The target is CobE, a cobalamin biosynthesis protein from Pseudomonas: MPDPVIIAGLGCRRGCTAAELHELLEKTLEQFALPLSALDGLASSTRKRGEAGLLQLAAGLGLPLDFYTAEQLMPYESQLSEGSEFVRELTGAASVAEASALAGAVERTGRSASLLCRKRRSTAATLAIARA

The starting binder is a nanobody: QVQLVETGGGLVQAGGSLRLSCAASGNIDAIDRTGWFRQAPGKQRELVAAISSGGSTNYADSVKGRFTISRDNTKGSVYLQMNSLKPEDTAVYYCAAATFINDDDADLYWGRGTQVTVSS

Predicted structure:
Amino acid sequence: MPDPVIIAGLGCRRGCTAAELHELLEKTLEQFALPLSALDGLASSTRKRGEAGLLQLAAGLGLPLDFYTAEQLMPYESQLSEGSEFVRELTGAASVAEASALAGAVERTGRSASLLCRKRRSTAATLAIARA
Amino acid sequence: QVQLVETGGGLVQAGGSLRLSCAASGNIDAIDRTGWFRQAPGKQRELVAAISSGGSTNYADSVKGRFTISRDNTKGSVYLQMNSLKPEDTAVYYCAAATFINDDDADLYWGRGTQVTVSS
């Protein structure tokens, strides 16, 4: 198999801007020495289908954006960063950024995925990056 | 941005009681839920009890009826009253607080823990 598939997973508050999402993505890629051109797609939860900022980000980057249901994300919760299971236990919230990145990478390749970049955050957004 | 300090641990006889306190500082207005986890030697850390800013509570089955979590709305402190203690309750108890980033995710902050030892 030639190159790995790299997916950025995103969570956000209602109304999060494309500019904030883009800045978080750029800073994270820079920190992990990954070029923007390394990304094969974006992912999030189906609850975010109406978020204009995510749609604008994907269009501006020329990347596909895929959405996953809670049922589709559930199998990946055991692969999340240390402490993410405690977040779920305490709050009931799952890490959409990490789970959707993993789901997107697996869906594209049929291979198991791992996190390259654990969850990073801005004021209104979260981001993780997975590879398969 | 949130710091948590636990107090109230110690050595107690089986059947006894202890009250743990968790004091929060920093960006405490952002805390949505606070809870207590515990970790016994050789075991995984497990949730004991949680309380929301609105007062909703949740308990592990092993402590229901014996432990009570509460919140001092004036100080923002969270307490764990532990009654009818058993040797199985021996563990390091950690306070944890969650601040939601968005609907889908939260940051989690931990205290350094306080030892509870229940002797036979």

The target's site has a greasy helical patch (Phe86, Val87, Leu90) beside strands and loops bearing positive charges (Arg13, Arg47, Lys48, Lys119, Arg121). The binder meets it mainly through its CDR3 loop, helped by CDR1 and the framework. Numbering is sequential along each chain, not an antibody scheme.

Every structure and outcome here is computed; no binding was measured. Each trial mutates the parent sequence, the best binder so far, and is compared with it.

## Trial 1: Leu108Thr

Q: The binder's CDR3 Leu108 rests against target Phe86 and Val87. Is the Leu108Thr variant predicted to bind more or less avidly?

A: Less avidly, and no reliable pose emerges. Threonine is shorter and more polar, so it probably covers this greasy patch poorly.

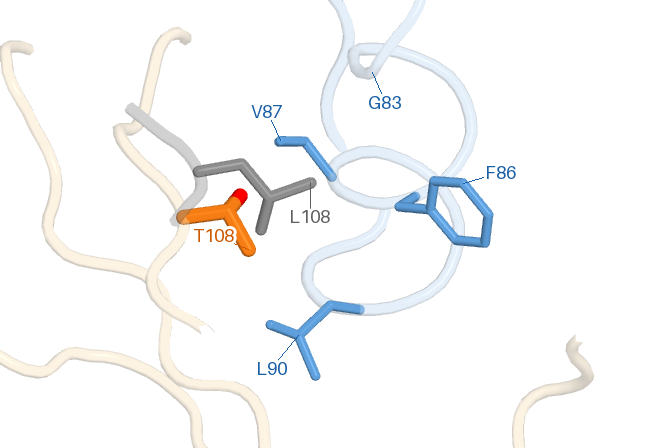
Leu108Thr near target Phe86 and Val87, with the old side chain gray, the new one orange and target residues blue. Each close-up shows one of several predicted models, with close polar atoms joined by dashes; some don't hold up in repeat predictions, and the text doesn't count them.

## Trial 2: Positions 105 and 108

Q: CDR3 Asp105 hydrogen-bonds to target Ser95 and forms a salt bridge with Lys119. Is Asp105Phe with Leu108Val a predicted upgrade or downgrade?

A: A downgrade, with uncertain placement. Phenylalanine cannot replace those polar bonds and valine has less reach than leucine; either could be responsible.

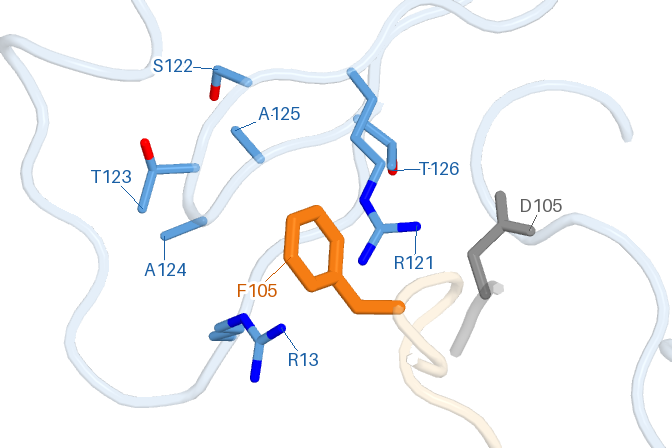
Asp105Phe near target Arg121 and Thr126.

## Trial 3: Positions 33 and 105

Q: CDR1 Arg33 lies against target Leu90 and Thr91, hydrogen-bonding to the Leu90 backbone. Do Arg33Tyr and Asp105Ser make a better binder in the model?

A: No, a worse one, without a dependable pose. Serine is polar but uncharged, so losing the salt bridge to target Lys119 may contribute.

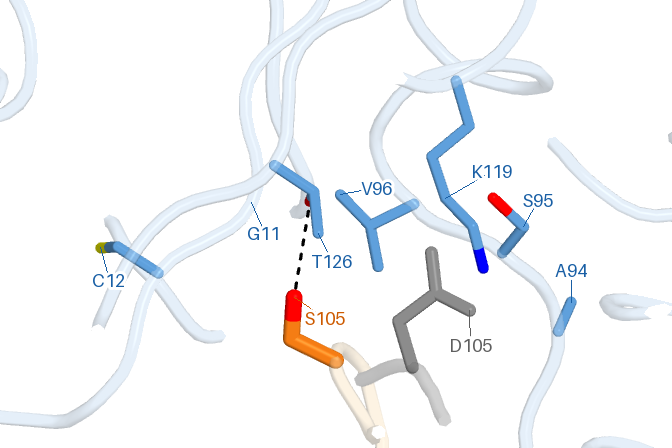
Asp105Ser near target Ser95 and Lys119.

## Trial 4: Positions 100, 102, 105 and 109

Q: In CDR3, Phe100 touches target Thr91, Asn102 touches target Cys12 and Arg13, and Tyr109 has no steady partner. With Phe100Leu, Asn102Leu, Asp105Thr and Tyr109Arg, is binding expected to be more or less avid?

A: Less avid, and the pose is unresolved. Asp105 again loses its charge, though the other mutations cloud the cause.

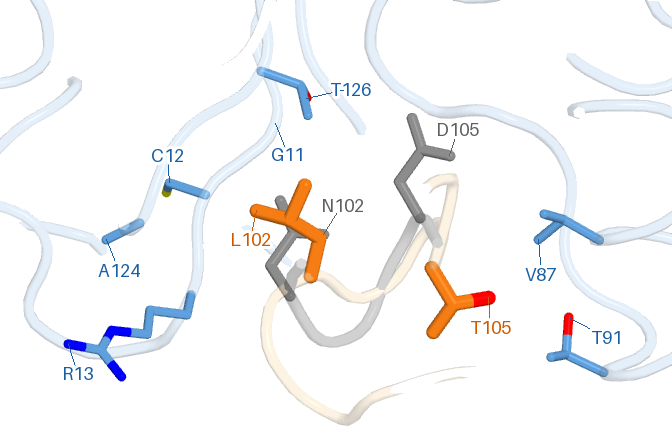
Asp105Thr and Asn102Leu near target Cys12, Arg13 and Thr126.

## Trial 5: Positions 98, 100, 102 and 104

Q: CDR3 Ala98 grazes target Leu90 and Thr91, while Asp104 pairs with target Arg47 and Lys48. Are Ala98Ile, Phe100Asp, Asn102His and Asp104Asn together a predicted upgrade or downgrade?

A: A downgrade. With no trustworthy pose, no single mutation can be blamed.

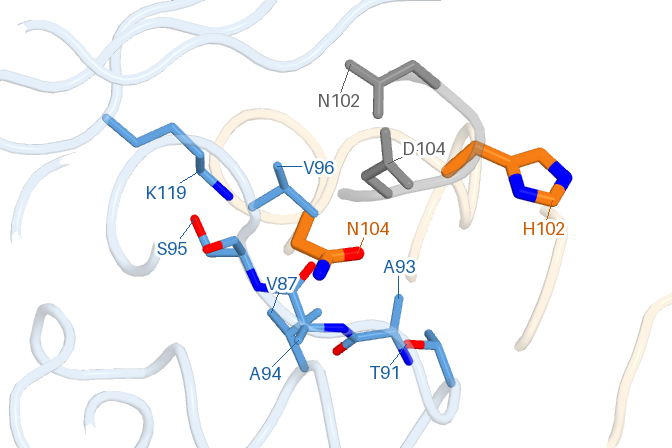
Asn102His and Asp104Asn, overlaid on the parent pose, near target Ser95 and Val96.

## Trial 6: Positions 33, 98, 102 and 104

Q: Binder Arg33 and Ala98 face the target's helix, while Asn102 and Asp104 face its basic loops. Do Arg33Lys, Ala98Thr, Asn102Tyr and Asp104Tyr improve predicted binding?

A: No, they weaken it, leaving the placement unclear. The bulky tyrosines might crowd CDR3.

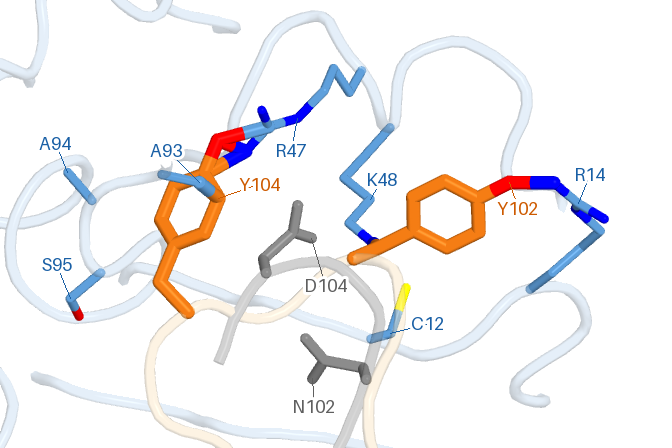
Asp104Tyr and Asn102Tyr near target Cys12, Arg47 and Lys48.

## Trial 7: Positions 104 and 107

Q: CDR3 Asp107 forms a salt bridge with target Arg121. Should the Asp104Ile, Asp107Trp variant bind more or less avidly in the model?

A: Less avidly, with no settled pose. Both mutations put greasy bulk where an acid met a positive charge, a likely mismatch.

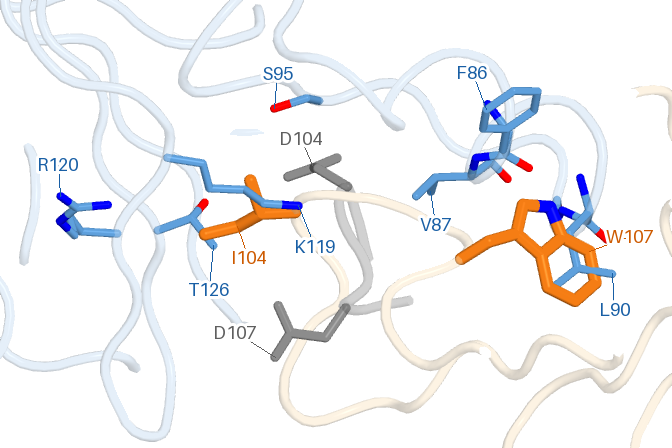
Asp104Ile and Asp107Trp, overlaid on the parent pose, near target Ser95 and Lys119.

## Trial 8: Positions 101 and 103

Q: CDR3 Ile101 touches target Arg121 and Thr126, and its backbone hydrogen-bonds to Arg13. Binder Asp103 pairs with target Lys48. Is Ile101Leu with Asp103Pro a predicted upgrade or downgrade?

A: A downgrade, and the model cannot place it reliably. Proline removes a charge and restricts the backbone, which may distort the loop.

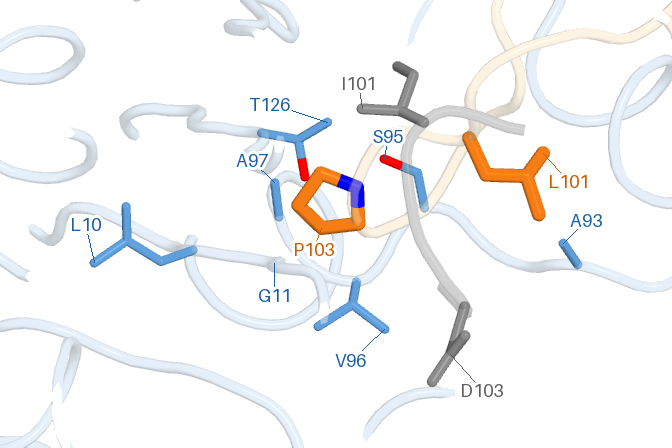
Asp103Pro and Ile101Leu, overlaid on the parent pose, near target Val96 and Thr126.

## Trial 9: Positions 100 and 104

Q: Binder Phe100 leans on target Thr91, and Asp104 contacts target Arg47, Lys48 and Val96. Do Phe100Asn and Asp104Gly make a better binder in the model?

A: Yes, they do, and this becomes the parent sequence. Asn100's backbone hydrogen-bonds to target Arg13. Gly104 gives up the salt bridges and only brushes the target, while binder Asp103 now reaches target Val96. Glycine may let the loop settle, though neither mutation is isolated.

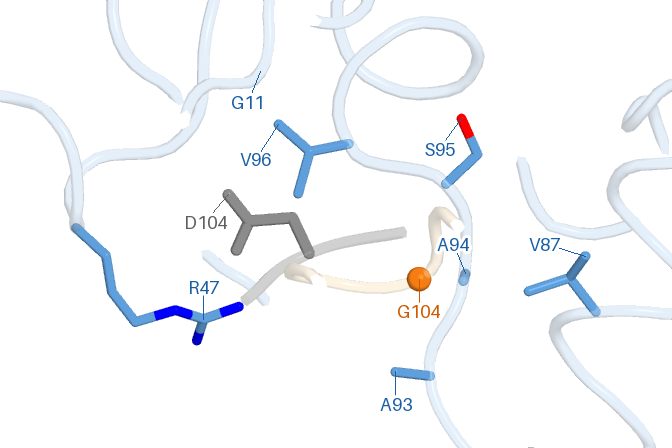
Asp104Gly near target Ala94, Ser95 and Val96.

## Trial 10: Positions 33 and 98

Q: Binder Arg33 lies on target Leu90 and Thr91, which Ala98 skims. Do Arg33Ser and Ala98Leu give more or less avid predicted binding?

A: Far less avid, with no credible pose. Serine may leave the helix uncovered, or leucine may not fit.

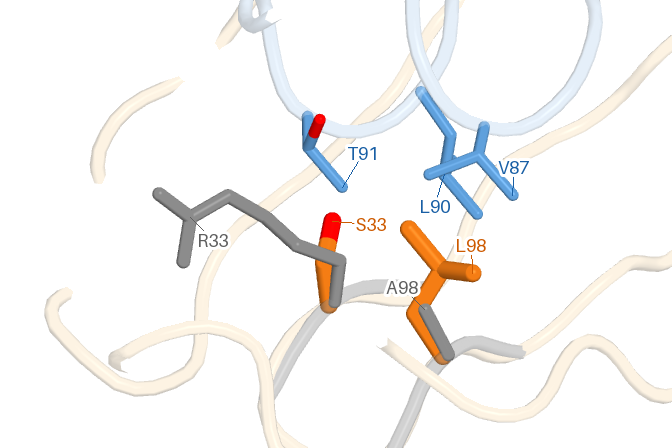
Ala98Leu and Arg33Ser, overlaid on the parent pose, near target Leu90 and Thr91.

## Trial 11: Asn102His

Q: Binder Asn102 now touches only target Arg13. Is Asn102His a predicted upgrade or downgrade?

A: A large upgrade, kept in the parent sequence. His102 nestles against target Cys12, Arg13 and Ala125 and hydrogen-bonds to Thr126. Its polar ring probably fills space while supplying a bonding partner. The same mutation appeared in trial 5, where its companions or the different parent may have masked its value.

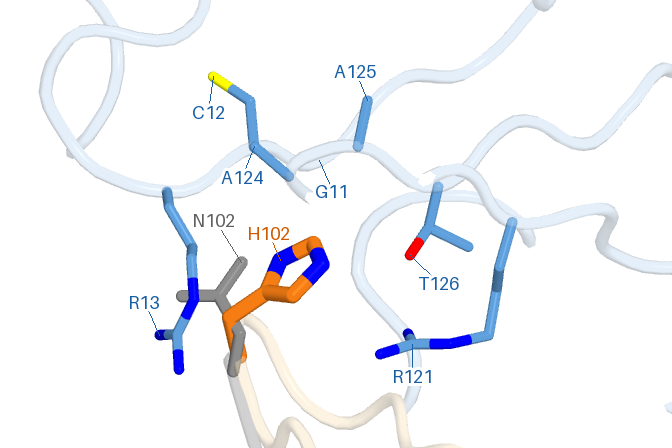
Asn102His near target Cys12, Arg13, Ala125 and Thr126.

## Trial 12: Positions 50, 58, 107 and 108

Q: CDR2 Ala50 and Asn58 graze target Leu90 and Glu89, respectively. Binder Asp107 and Leu108 keep their original partners. Do Ala50Asn, Asn58Arg, Asp107Asn and Leu108Ala make a better binder in the model?

A: No, a far worse one, of uncertain pose. Losing both a salt bridge and greasy cover is a plausible cause.

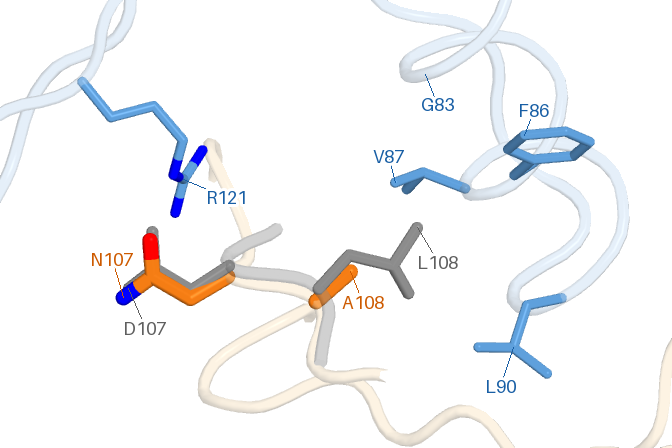
Leu108Ala and Asp107Asn, overlaid on the parent pose, near target Phe86, Val87 and Arg121.

## Trial 13: Positions 33, 34, 99 and 100

Q: Binder Arg33 hydrogen-bonds to the backbone of target Leu90 and Thr91, and Asn100 to target Arg13, Arg121 and Thr123. Binder Thr34 and Thr99 make only glancing contact. With Arg33His, Thr34Ile, Thr99Ile and Asn100Met, is predicted binding more or less avid?

A: More avid, and all four enter the parent sequence. His33 lies on target Leu90 and Thr91, Met100 also meets Thr91, and the new isoleucines contribute little contact. Binder Ile101 regains its backbone bond to target Arg13. Better packing may outweigh the lost hydrogen bonds, but the credit cannot be divided.

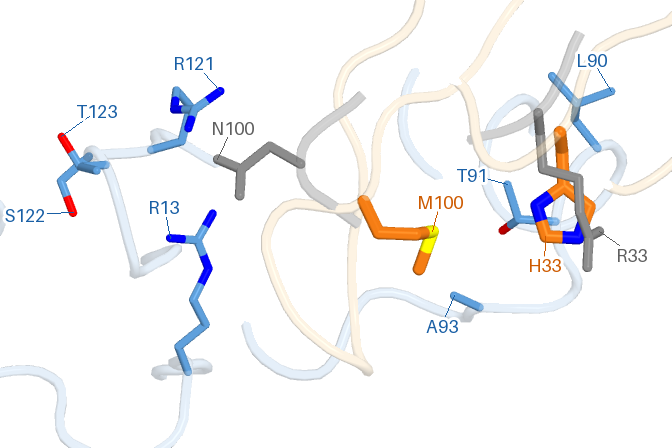
Asn100Met and Arg33His near target Arg13, Leu90 and Thr91.

## Trial 14: Positions 104, 105, 107 and 108

Q: Binder Gly104 now shares a backbone hydrogen bond with target Val96. Are Gly104Leu, Asp105Arg, Asp107Glu and Leu108Ser together a predicted upgrade or downgrade?

A: A steep downgrade, with no convincing pose. Among several possible causes, Arg105 brings positive charge to a position that faced target Lys119.

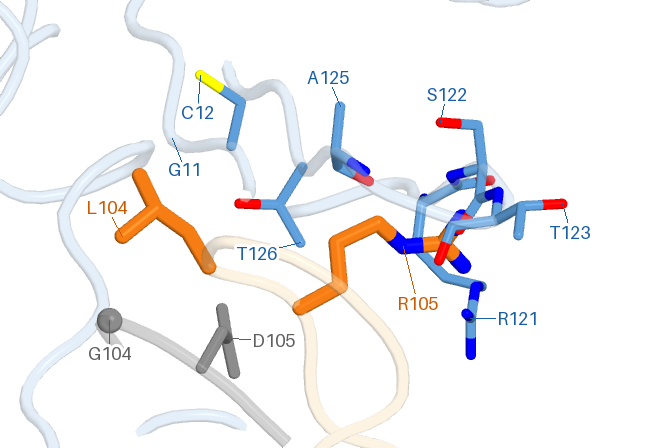
Gly104Leu and Asp105Arg, overlaid on the parent pose, near target Arg121 and Thr126.

## Trial 15: Positions 101 and 103

Q: Binder Ile101 fits against target Arg121, Ala124 and Thr126, and Asp103 pairs with target Arg47 and Lys48. Do Ile101Leu and Asp103Trp improve predicted binding?

A: No, it is far worse. Trp103 touches target Arg47 and Ala93 without salt bridges, and Leu101 loses target Ala124 and Thr126. The hydrogen bonds of His102 and Gly104 also vanish, suggesting a disturbed loop.

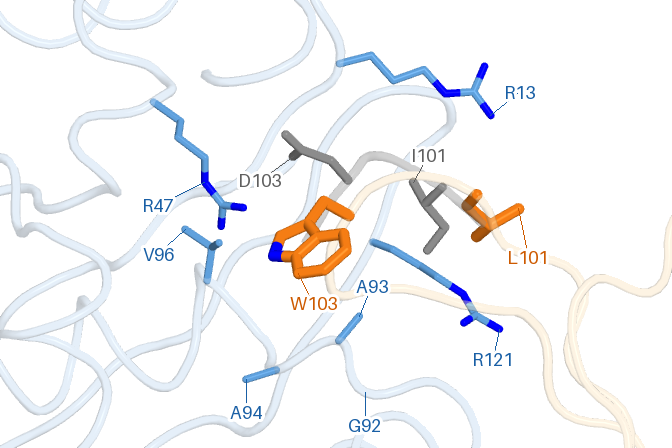
Asp103Trp and Ile101Leu near target Arg47, Ala93 and Arg121.

## Trial 16: Positions 104 and 106

Q: Next to the binder's Gly104 backbone bond, Ala106 brushes target Val87 and Lys119. Is the Gly104Ser, Ala106Glu variant expected to bind more or less avidly?

A: Far less avidly. The pose shifts, both new residues only skim the target, and Ile101 loses its bond to target Arg13. The loop may lack room for the added atoms.

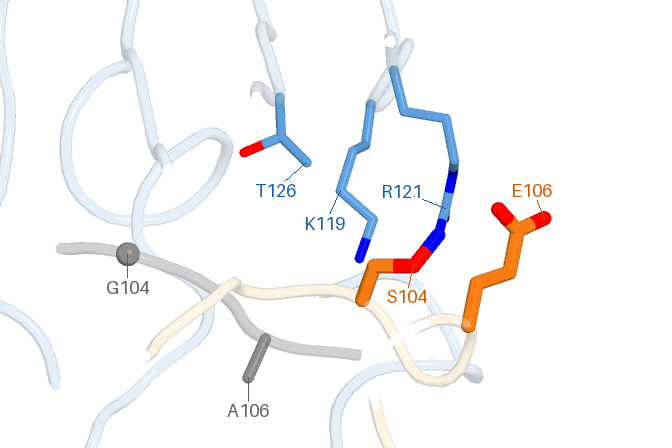
Gly104Ser and Ala106Glu near target Lys119 and Arg121, with the old binder overlaid on the new pose.

## Trial 17: Positions 34 and 101

Q: Binder Ile34 grazes target Leu90, while Ile101 sits against target Arg121, Ala124 and Thr126. Is Ile34Asp with Ile101Thr a predicted upgrade or downgrade?

A: A large downgrade. Thr101 holds no steady contact, and binder His33 and Leu47 lose target Leu90. Threonine may be too small and polar, though Asp34 could also unsettle the binder.

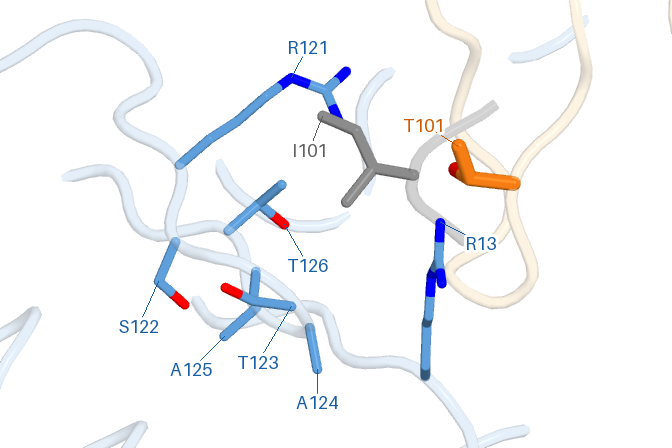
Ile101Thr near target Arg13, Arg121 and Thr126.

## Trial 18: Gly104Asn

Q: Binder Gly104 bonds to target Val96 backbone to backbone. Does Gly104Asn make a better binder in the model?

A: No, a far worse one. Asn104 touches target Val96, but the hydrogen bond is gone. This lone mutation suggests that the close backbone approach depends on glycine.

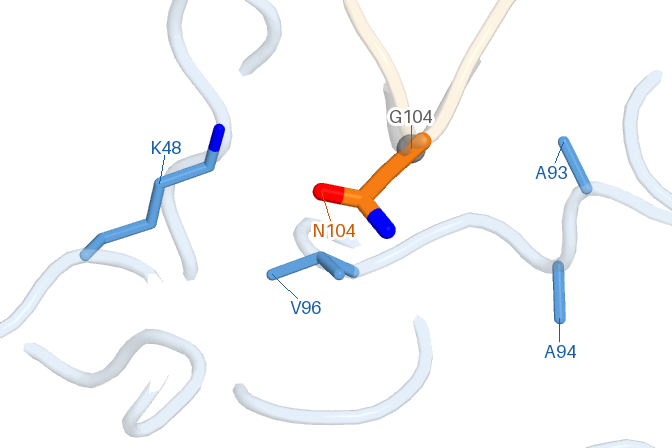
Gly104Asn near target Ala94 and Val96.

## What the target wants

The best design, from trial 13, has a confidently modelled interface and far better predicted binding than the start: QVQLVETGGGLVQAGGSLRLSCAASGNIDAIDHIGWFRQAPGKQRELVAAISSGGSTNYADSVKGRFTISRDNTKGSVYLQMNSLKPEDTAVYYCAAAIMIHDGDADLYWGRGTQVTVSS

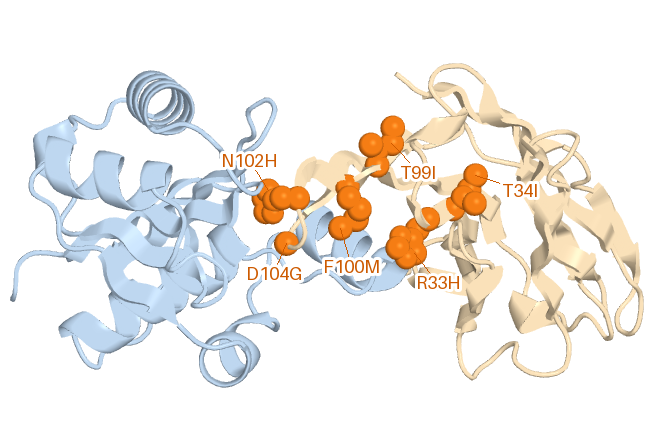
The final complex, with the target pale blue, the binder pale orange and side chains that differ from the start as orange spheres.

On the target's helix, the predictions favor greasy cover from binder Leu108 and framework Phe37, Leu47 and Trp110, with His33 and Met100 meeting target Thr91. In CDR3, they favor isoleucine at 101, histidine at 102 to bond with target Thr126, and glycine at 104 to approach target Val96. Aspartates at 103, 105 and 107 complement the target's Arg47 and Lys48, Lys119, and Arg121, respectively.

The predictions argue against shrinking Leu108, adding a side chain at 104, or replacing Ile101 or those aspartates. The evidence is clearest at 102, 104 and 108, where single mutations were tested.